# Tuning a helical minibinder against a SiaC family protein

The starting design was an 87-residue helical minibinder, docked against a SiaC family regulatory phosphoprotein domain-containing protein from the Bacteroidota/Chlorobiota group. All structures and binding effects here were computed, and none has been tested experimentally.

Target sequence: MYPEPIIIEPASKTPEIIFDKENNIFQIRGRSITENAFEYYEPVKYWLTEYLKNPNKQTKLVLNFDYLNSSSLIQISHIIALLEKSFKKGANILLVWQYEEGDELIENTGIELNLISHIPFVTEIFKNEDFEKFDFDF

Starting binder: NTVEKAKKLAKESKEAFIKFMKEFLEENGVEFPKEFEDKTKKVKLDDLLFFFTEVIEIMGEESSEDAAKLISIGLKLQVAEAEAEQQ

Predicted complex (target, then binder):
Amino acid sequence: MYPEPIIIEPASKTPEIIFDKENNIFQIRGRSITENAFEYYEPVKYWLTEYLKNPNKQTKLVLNFDYLNSSSLIQISHIIALLEKSFKKGANILLVWQYEEGDELIENTGIELNLISHIPFVTEIFKNEDFEKFDFDF
Amino acid sequence: NTVEKAKKLAKESKEAFIKFMKEFLEENGVEFPKEFEDKTKKVKLDDLLFFFTEVIEIMGEESSEDAAKLISIGLKLQVAEAEAEQQ
Repeated sequence: MYPEPIIIEPASKTPEIIFDKENNIFQIRGRSITENAFEYYEPVKYWLTEYLKNPNKQTKLVLNFDYLNSSSLIQISHIIALLEKSFKKGANILLVWQYEEGDELIENTGIELNLISHIPFVTEIFKNEDFEKFDFDF
Repeated sequence: NTVEKAKKLAKESKEAFIKFMKEFLEENGVEFPKEFEDKTKKVKLDDLLFFFTEVIEIMGEESSEDAAKLISIGLKLQVAEAEAEQQ
């Protein structure tokens, strides 16, 4: 199915990405602190541009950041702008911003992005209990 | 335009550019982040200028209120970045 899924494994400074039209999965999860955010997100924005030519009946983009730098914020703003363009053409778009309880910086980032976004946009608490169980026997 | 003025002031000094950013935010009804105001020494001028000009270019001149809001978000993130690097 065109476009083919884009699946990027997480790394030390870059998040996990799963954009899959056939299974209707659109998520970015983890830490986005790369200095080269433009290069990292360029293929993701290209994929999204192609997908939005013929979007699914519903597109729910889940954003779940542990850390977000300002270079990545710029790229997320471009992604939101792509979604807005599609939404104005009648596509069914929802952005879900997830944050850990107590992460005021990520929580407030989502609240403020919602205020300037022109698509359906919700913020919700993400429980991080499973990550604590995976902490790190090195 | 706003980008050209920002670049000109940044060539004069970091302080002139930060004052310009503060005026831009306040003229658009956005409070300048106190977290950033106390910690301006921790963030490089080139990073500030690049971020500011990119946001203006994304939002365009007709969306200056939204640009100001996004700039405010980014300034808070840049402080957090700088503090993590100084560990």

The binder's fourth helix laid Phe51, Glu54 and Ile58 along a target helix bearing Ser70, Leu73, Ile74 and His78. From its fifth helix, Leu70, Ile73 and Leu77 covered a largely nonpolar target surface that included Leu68, Leu73, Leu105, Leu113 and Ile116. Binder Gln78 and Glu81 hydrogen-bonded to target Ser70.

Each variant was compared with its parent, the best design up to that point. Substitutions always refer to the binder.

## 1. M59K + E62S

This variant ranked better and became the parent. Lys59, like the methionine before it, only grazed target Ile116, and it also brushed target Glu84. Loop position 62 stayed clear of the target. Elsewhere, binder Asp66 gained a hydrogen bond to target His118, and binder Leu77 reached target Ser70. Lysine may suit its acidic neighbor, but neither substitution was tested alone.

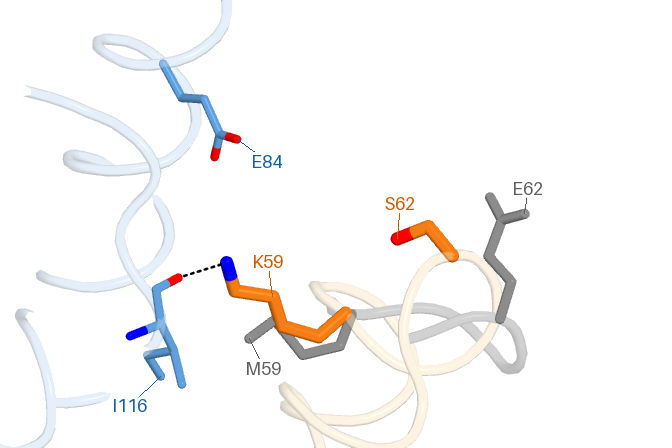
M59K + E62S near target Glu84 and Ile116, with old side chains in gray, new ones in orange and target residues in blue. The close-ups each come from a single predicted structure, whose polar contacts are dashed; a bond that most other predictions lack is treated as absent in the text.

## 2. I58S + E81L

Computed binding held steady, so the parent was kept. Serine gave up Ile58's packing on target Ile74 and only skimmed target His78. Leucine could not make Glu81's hydrogen bonds to target Ser70. New contacts, including binder Val55 on target Ile74 and binder Ala80 on target Leu105, may have compensated. Neither original side chain appeared essential.

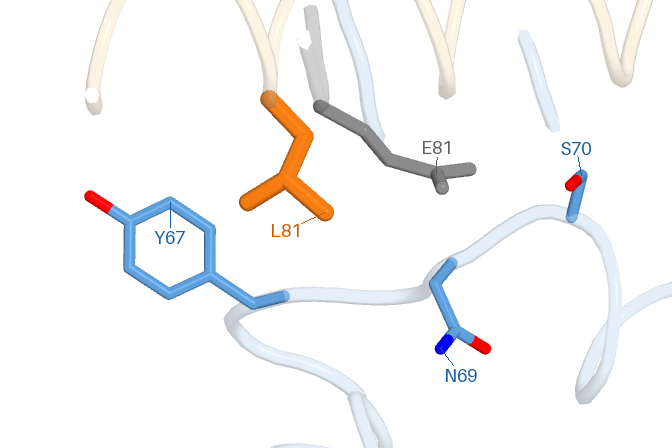
E81L beside target Tyr67, Asn69 and Ser70.

## 3. K59R + D66Q + K76E + E81K

The variant ranked far worse and could not be placed reliably on the target. In the parent, binder Lys76 formed a salt bridge with target Glu112, and binder Asp66 and Glu81 supplied hydrogen bonds. Glutamate at 76 would face a like charge, a plausible penalty, though any of the substitutions could have contributed.

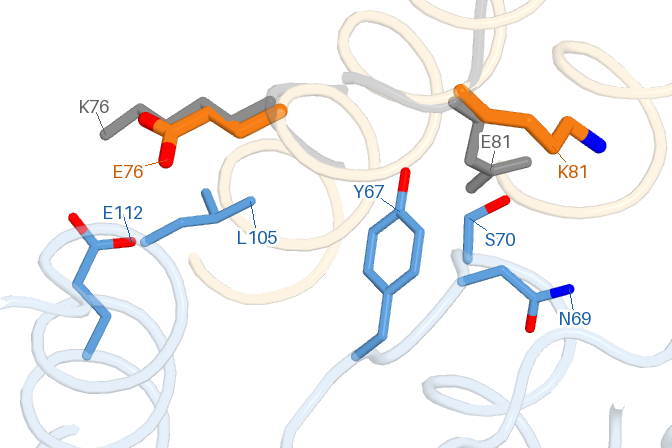
E81K and K76E laid onto the parent's pose, with target Tyr67, Asn69, Ser70, Leu105 and Glu112.

## 4. D66M

The ranking was essentially unchanged, and Asp66 stayed. Methionine still lay against target Ile116 but lost the hydrogen bond to target His118, while binder Glu81 shed some contacts. That hydrogen bond therefore looked dispensable, at least with a nonpolar side chain in its place.

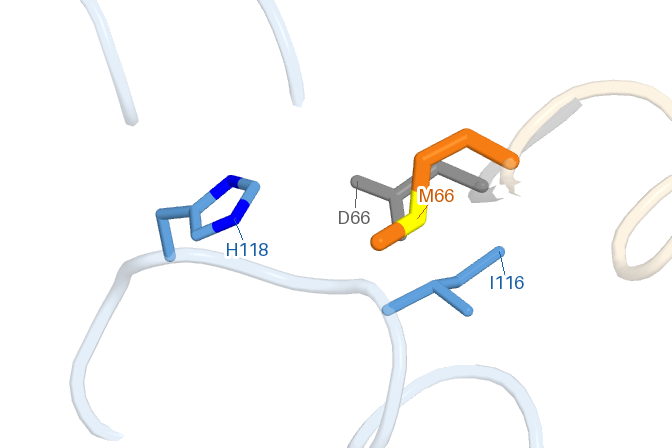
D66M beside target Ile116 and His118.

## 5. K59R + I73R + Q78L + E81Q

Computed binding fell steeply, and no dependable pose emerged. Binder Ile73 had nestled against target Leu73, Glu112 and Leu113, so arginine would bring a charge into partly greasy surroundings. Leucine at 78 would also forfeit the glutamine's hydrogen bond to target Ser70. Both are possible causes, but neither was isolated.

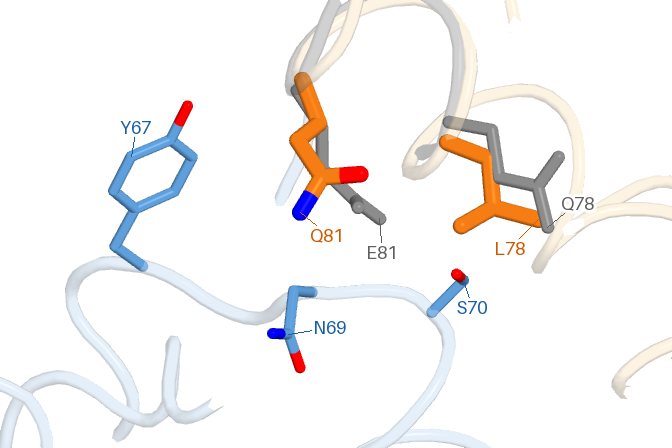
E81Q and Q78L laid onto the parent's pose, near target Tyr67, Asn69 and Ser70.

## 6. I58T + I73Y

This pair was far inferior by the score. Thr58 hydrogen-bonded to target His78, and Tyr73 to target Thr109 and the backbone of target Leu105. However, the tyrosine abandoned isoleucine's packing on target Leu73 and Leu113, and binder Lys76 lost its salt bridge and Gln78 its hydrogen bond. Since position 58 had tolerated serine, the tyrosine was the likelier problem: added hydrogen bonds apparently could not replace a close nonpolar fit.

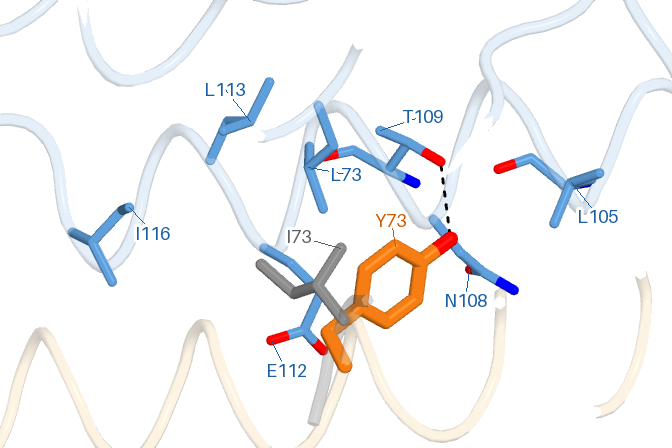
I73Y among target Leu73, Leu105, Asn108, Thr109, Glu112, Leu113 and Ile116.

## 7. L70S + E81A

The variant ranked much worse and docked differently. Binder Leu70 had bridged target Leu73 and Ile116, whereas the serine merely brushed target Val122. Ala81 left target Asn69 and Ser70 for target Phe87. Glu81 had been replaceable in variant 2, so removing the hydrophobic bulk at binder position 70 probably mattered more.

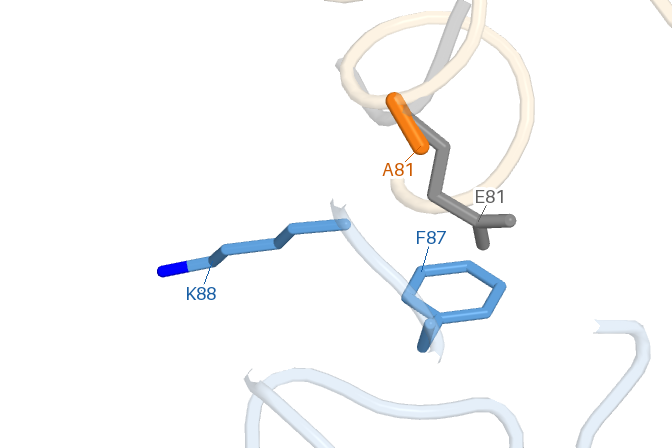
E81A with the old binder laid onto the new pose, near target Phe87 and Lys88.

## 8. F50D

Computed binding barely moved, and the substitution was not kept. Neither phenylalanine nor aspartate at 50 held a lasting contact with the target, which probably explains why so drastic a swap was tolerated. Binder Glu81 lost its hydrogen bonds to target Ser70, again at no evident cost.

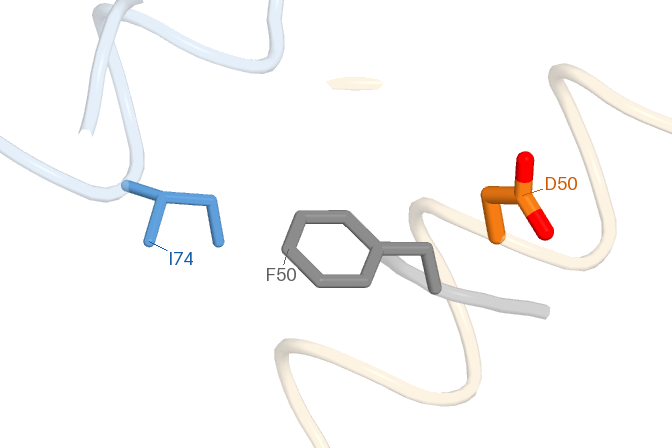
F50D with target Ile74.

## 9. L77R + E81D

Computed binding went down sharply. Binder Leu77 had rested on target Leu68, Ser70, Leu73 and Leu105. Arginine hydrogen-bonded to the backbone of target Leu68 but no longer packed on target Leu68 or Leu73, and binder Ile73 also left target Leu73. Asp81 kept its hold on target Ser70 and added a hydrogen bond to target Tyr67. The likely lesson was that these leucines needed a nonpolar partner.

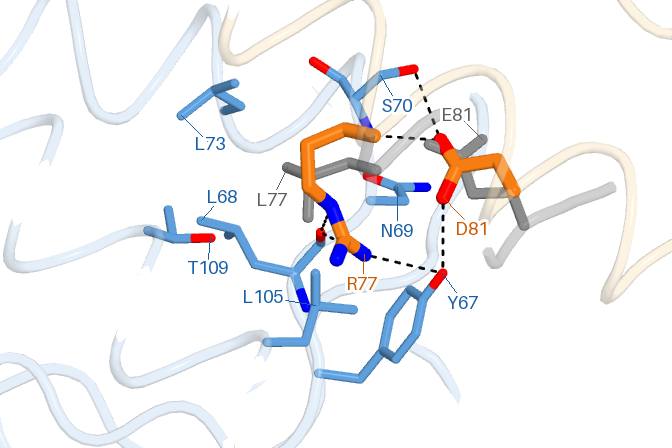
L77R + E81D among target Tyr67, Leu68, Asn69, Ser70, Leu73, Leu105 and Thr109.

## 10. D66N + L77Y

This variant ranked worse. Asn66 lost the hydrogen bond to target His118, as the tolerated methionine had. Tyr77 retained leucine's partners and added a hydrogen bond to target Thr109. Yet binder Ile73 slipped off target Leu113, and the Lys76 salt bridge and Gln78 hydrogen bond vanished. The larger ring may have pushed its neighbors out of position.

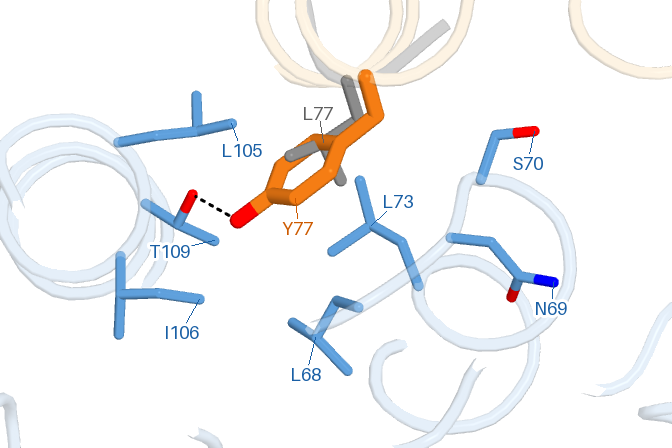
L77Y among target Leu68, Asn69, Ser70, Leu73, Leu105, Ile106 and Thr109.

## 11. F51H

The variant was superior by the score and became the new parent. Phenylalanine had covered target Ser70, Leu73 and Ile74, while histidine touched only the serine. Binder Leu77 and Glu81 lost some contacts too. A smaller, more polar ring might suit the area around that serine, but the contacts alone did not explain the gain.

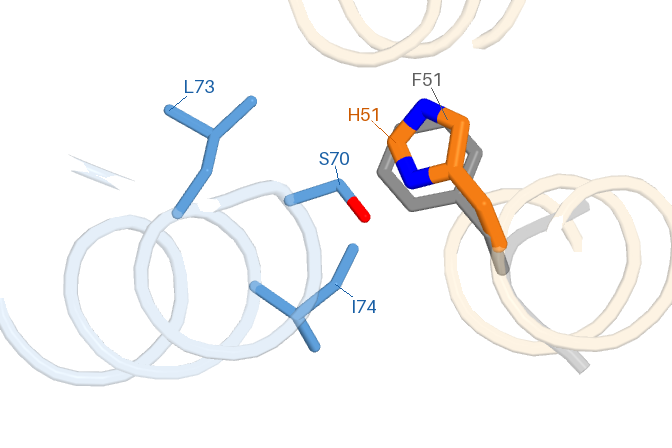
F51H beside target Ser70, Leu73 and Ile74.

## 12. L70H + I73D + K76N + L77K

Computed binding dropped heavily, and the binder shifted to another pose. His70, Asp73 and Asn76 made no lasting contact, and Lys77 only grazed target Asn108. The variant had traded the fifth helix's hydrophobic stripe and its salt bridge for polar or charged groups, presumably leaving little to match the target's leucines and Ile116.

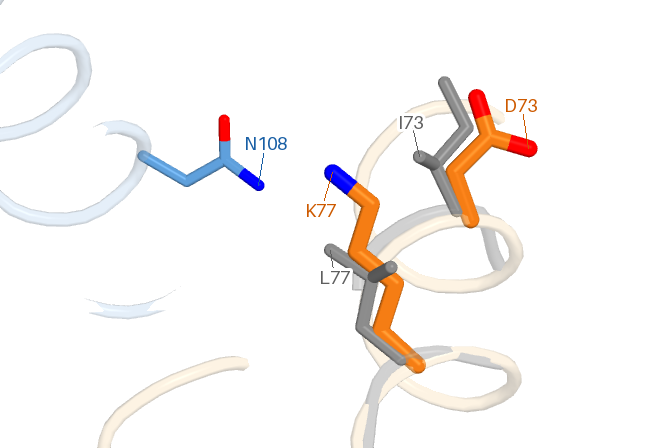
L77K and I73D with the old binder laid onto the new pose, near target Asn108.

## 13. T2I + E54N

This pair ranked level with the parent and was set aside. Position 2 stayed off the interface, and Asn54 leaned on target Ile74 as the glutamate had. That contact did not seem to require a negative charge.

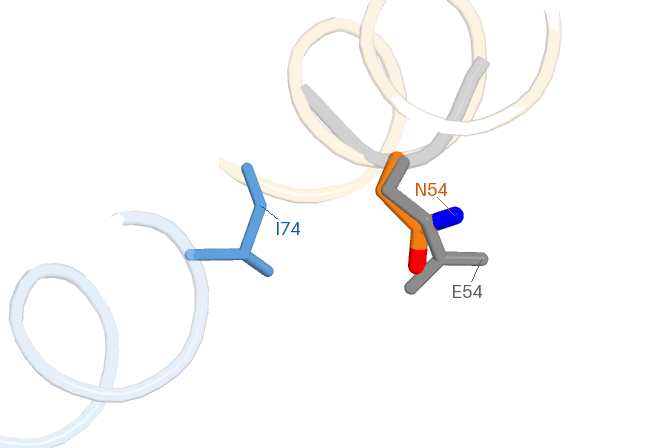
E54N beside target Ile74.

## 14. I58V

The score showed no real difference, so Ile58 remained. Valine, shorter by a carbon, kept contact with target His78 but no longer reached target Ile74. As in variant 2, that packing appeared optional.

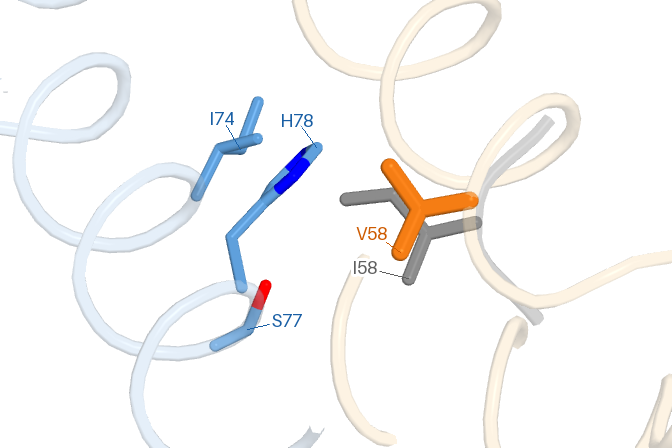
I58V beside target Ile74, Ser77 and His78.

## 15. L70Y + I73V

The variant was markedly inferior by the score, and its placement was uncertain. Binder Leu70 and Ile73 had jointly covered target Leu73 and reached target Ile116 and Leu113, respectively. Enlarging one while shrinking the other may have spoiled a fit that depended on shape as well as hydrophobicity.

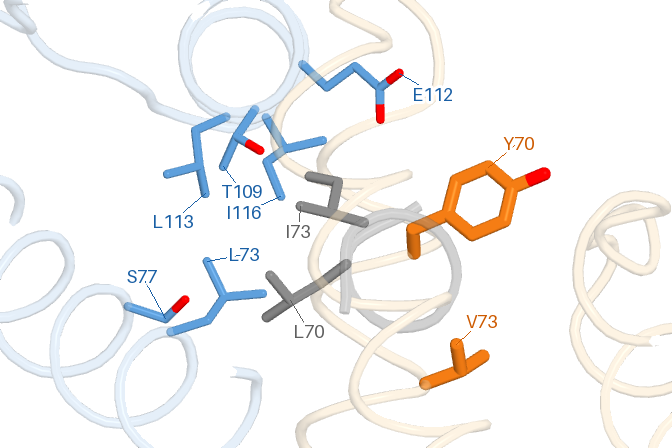
I73V and L70Y laid onto the parent's pose, among target Leu73, Ser77, Thr109, Glu112, Leu113 and Ile116.

## 16. I58M + L70M + L77V + Q78E

These substitutions ranked far worse together. Met58 traded target Ile74 for target Ser77, Met70 added target Ser77 and Leu113, and Glu78 preserved the hydrogen bond to target Ser70. Val77, however, left target Leu68, Leu73 and Leu105 for target Asn69 and Ser70, while binder His51 and Asp66 lost packing. Valine was plausibly too short for the leucine cluster, though it was not tested alone.

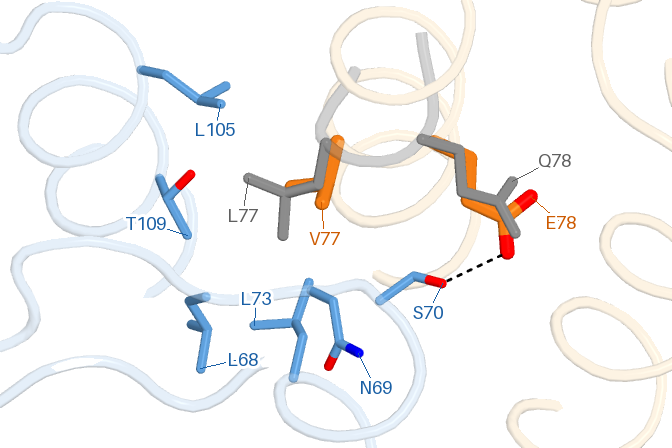
L77V and Q78E among target Leu68, Asn69, Ser70, Leu73, Leu105 and Thr109.

## 17. K69R

Computed binding stayed about the same, and the parent was retained. Arginine lay against target Ile116 just as lysine had. Both have a long aliphatic stem beneath a positive tip, which probably made them interchangeable here.

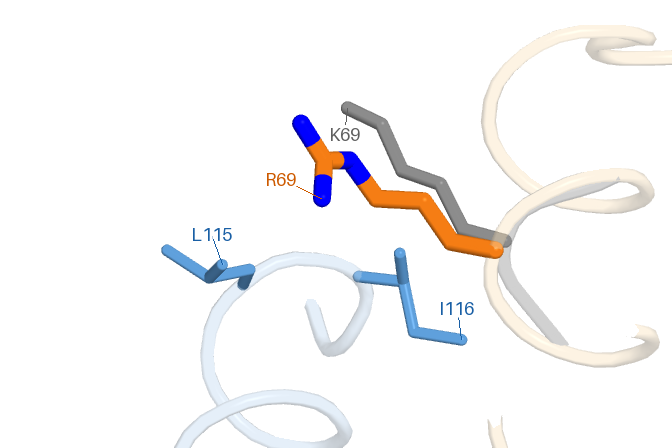
K69R beside target Leu115 and Ile116.

## 18. N1S + V55A + I58V + K69R

Computed binding went up, and all these substitutions were kept. Position 1 remained off the interface, and Ala55, like valine, only grazed target Ile74. Val58 sat on target Ser77 and His78 in place of Ile74 and His78, and Arg69 added target Leu115. Binder His51 reached target Ile74, while binder Lys59 packed on target Ile116 and hydrogen-bonded to its backbone.

I58V and K69R had each been neutral alone, so the gain presumably involved the other substitutions or the combination. Smaller side chains may have let the fourth helix settle closer.

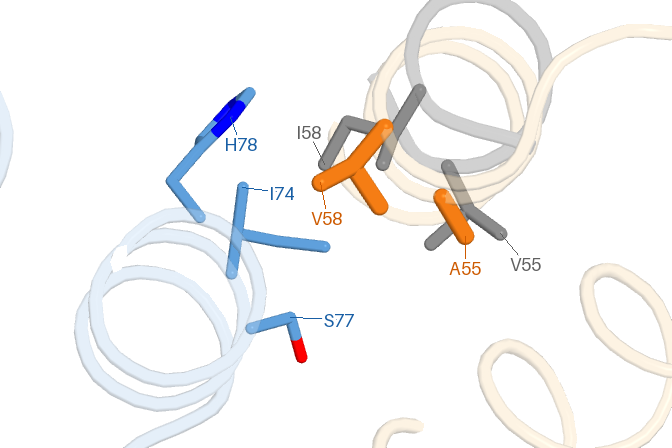
I58V and V55A beside target Ile74, Ser77 and His78.

## The resulting design

Variant 18 was the best overall and ranked far better than the start, with a confidently predicted interface. It carried N1S + F51H + V55A + I58V + M59K + E62S + K69R.

Final binder: STVEKAKKLAKESKEAFIKFMKEFLEENGVEFPKEFEDKTKKVKLDDLLFHFTEAIEVKGESSSEDAARLISIGLKLQVAEAEAEQQ

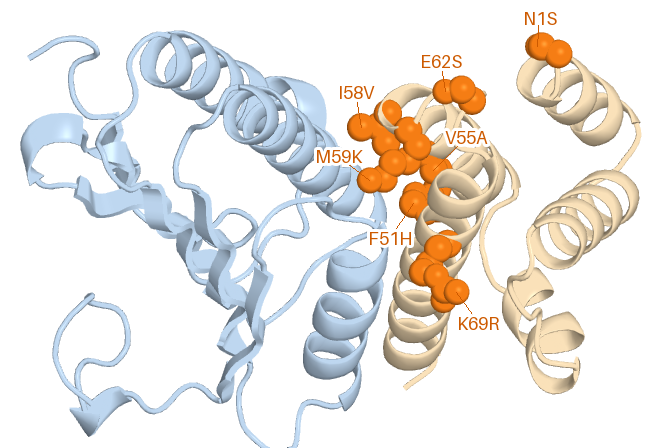
The final complex, with the target in pale blue, the binder in pale orange and side chains that differ from the start as orange spheres.

## What this target wants from a binder

The predictions favored an aliphatic core of binder Leu70, Ile73 and Leu77, fitted against target Leu68, Leu73, Leu105, Leu113 and Ile116. Every variant that altered this core ranked worse, although each carried several substitutions. Charged, polar, aromatic or shorter replacements there looked best avoided, even when they offered new hydrogen bonds.

Beside the core, the models supported keeping binder Lys76 opposite target Glu112 and binder Gln78 on target Ser70, though neither was tested alone. They preferred histidine to phenylalanine at binder position 51, the only gain traced to a single substitution. The best-ranked combination also had compact residues at binder positions 55 and 58, with long, positive side chains at 59 and 69 against target Ile116.

Binder positions 50, 54, 58, 66 and 81 each accepted a change in chemistry. Predicted binding improved through adjustments outside the core, with its close hydrophobic fit left intact.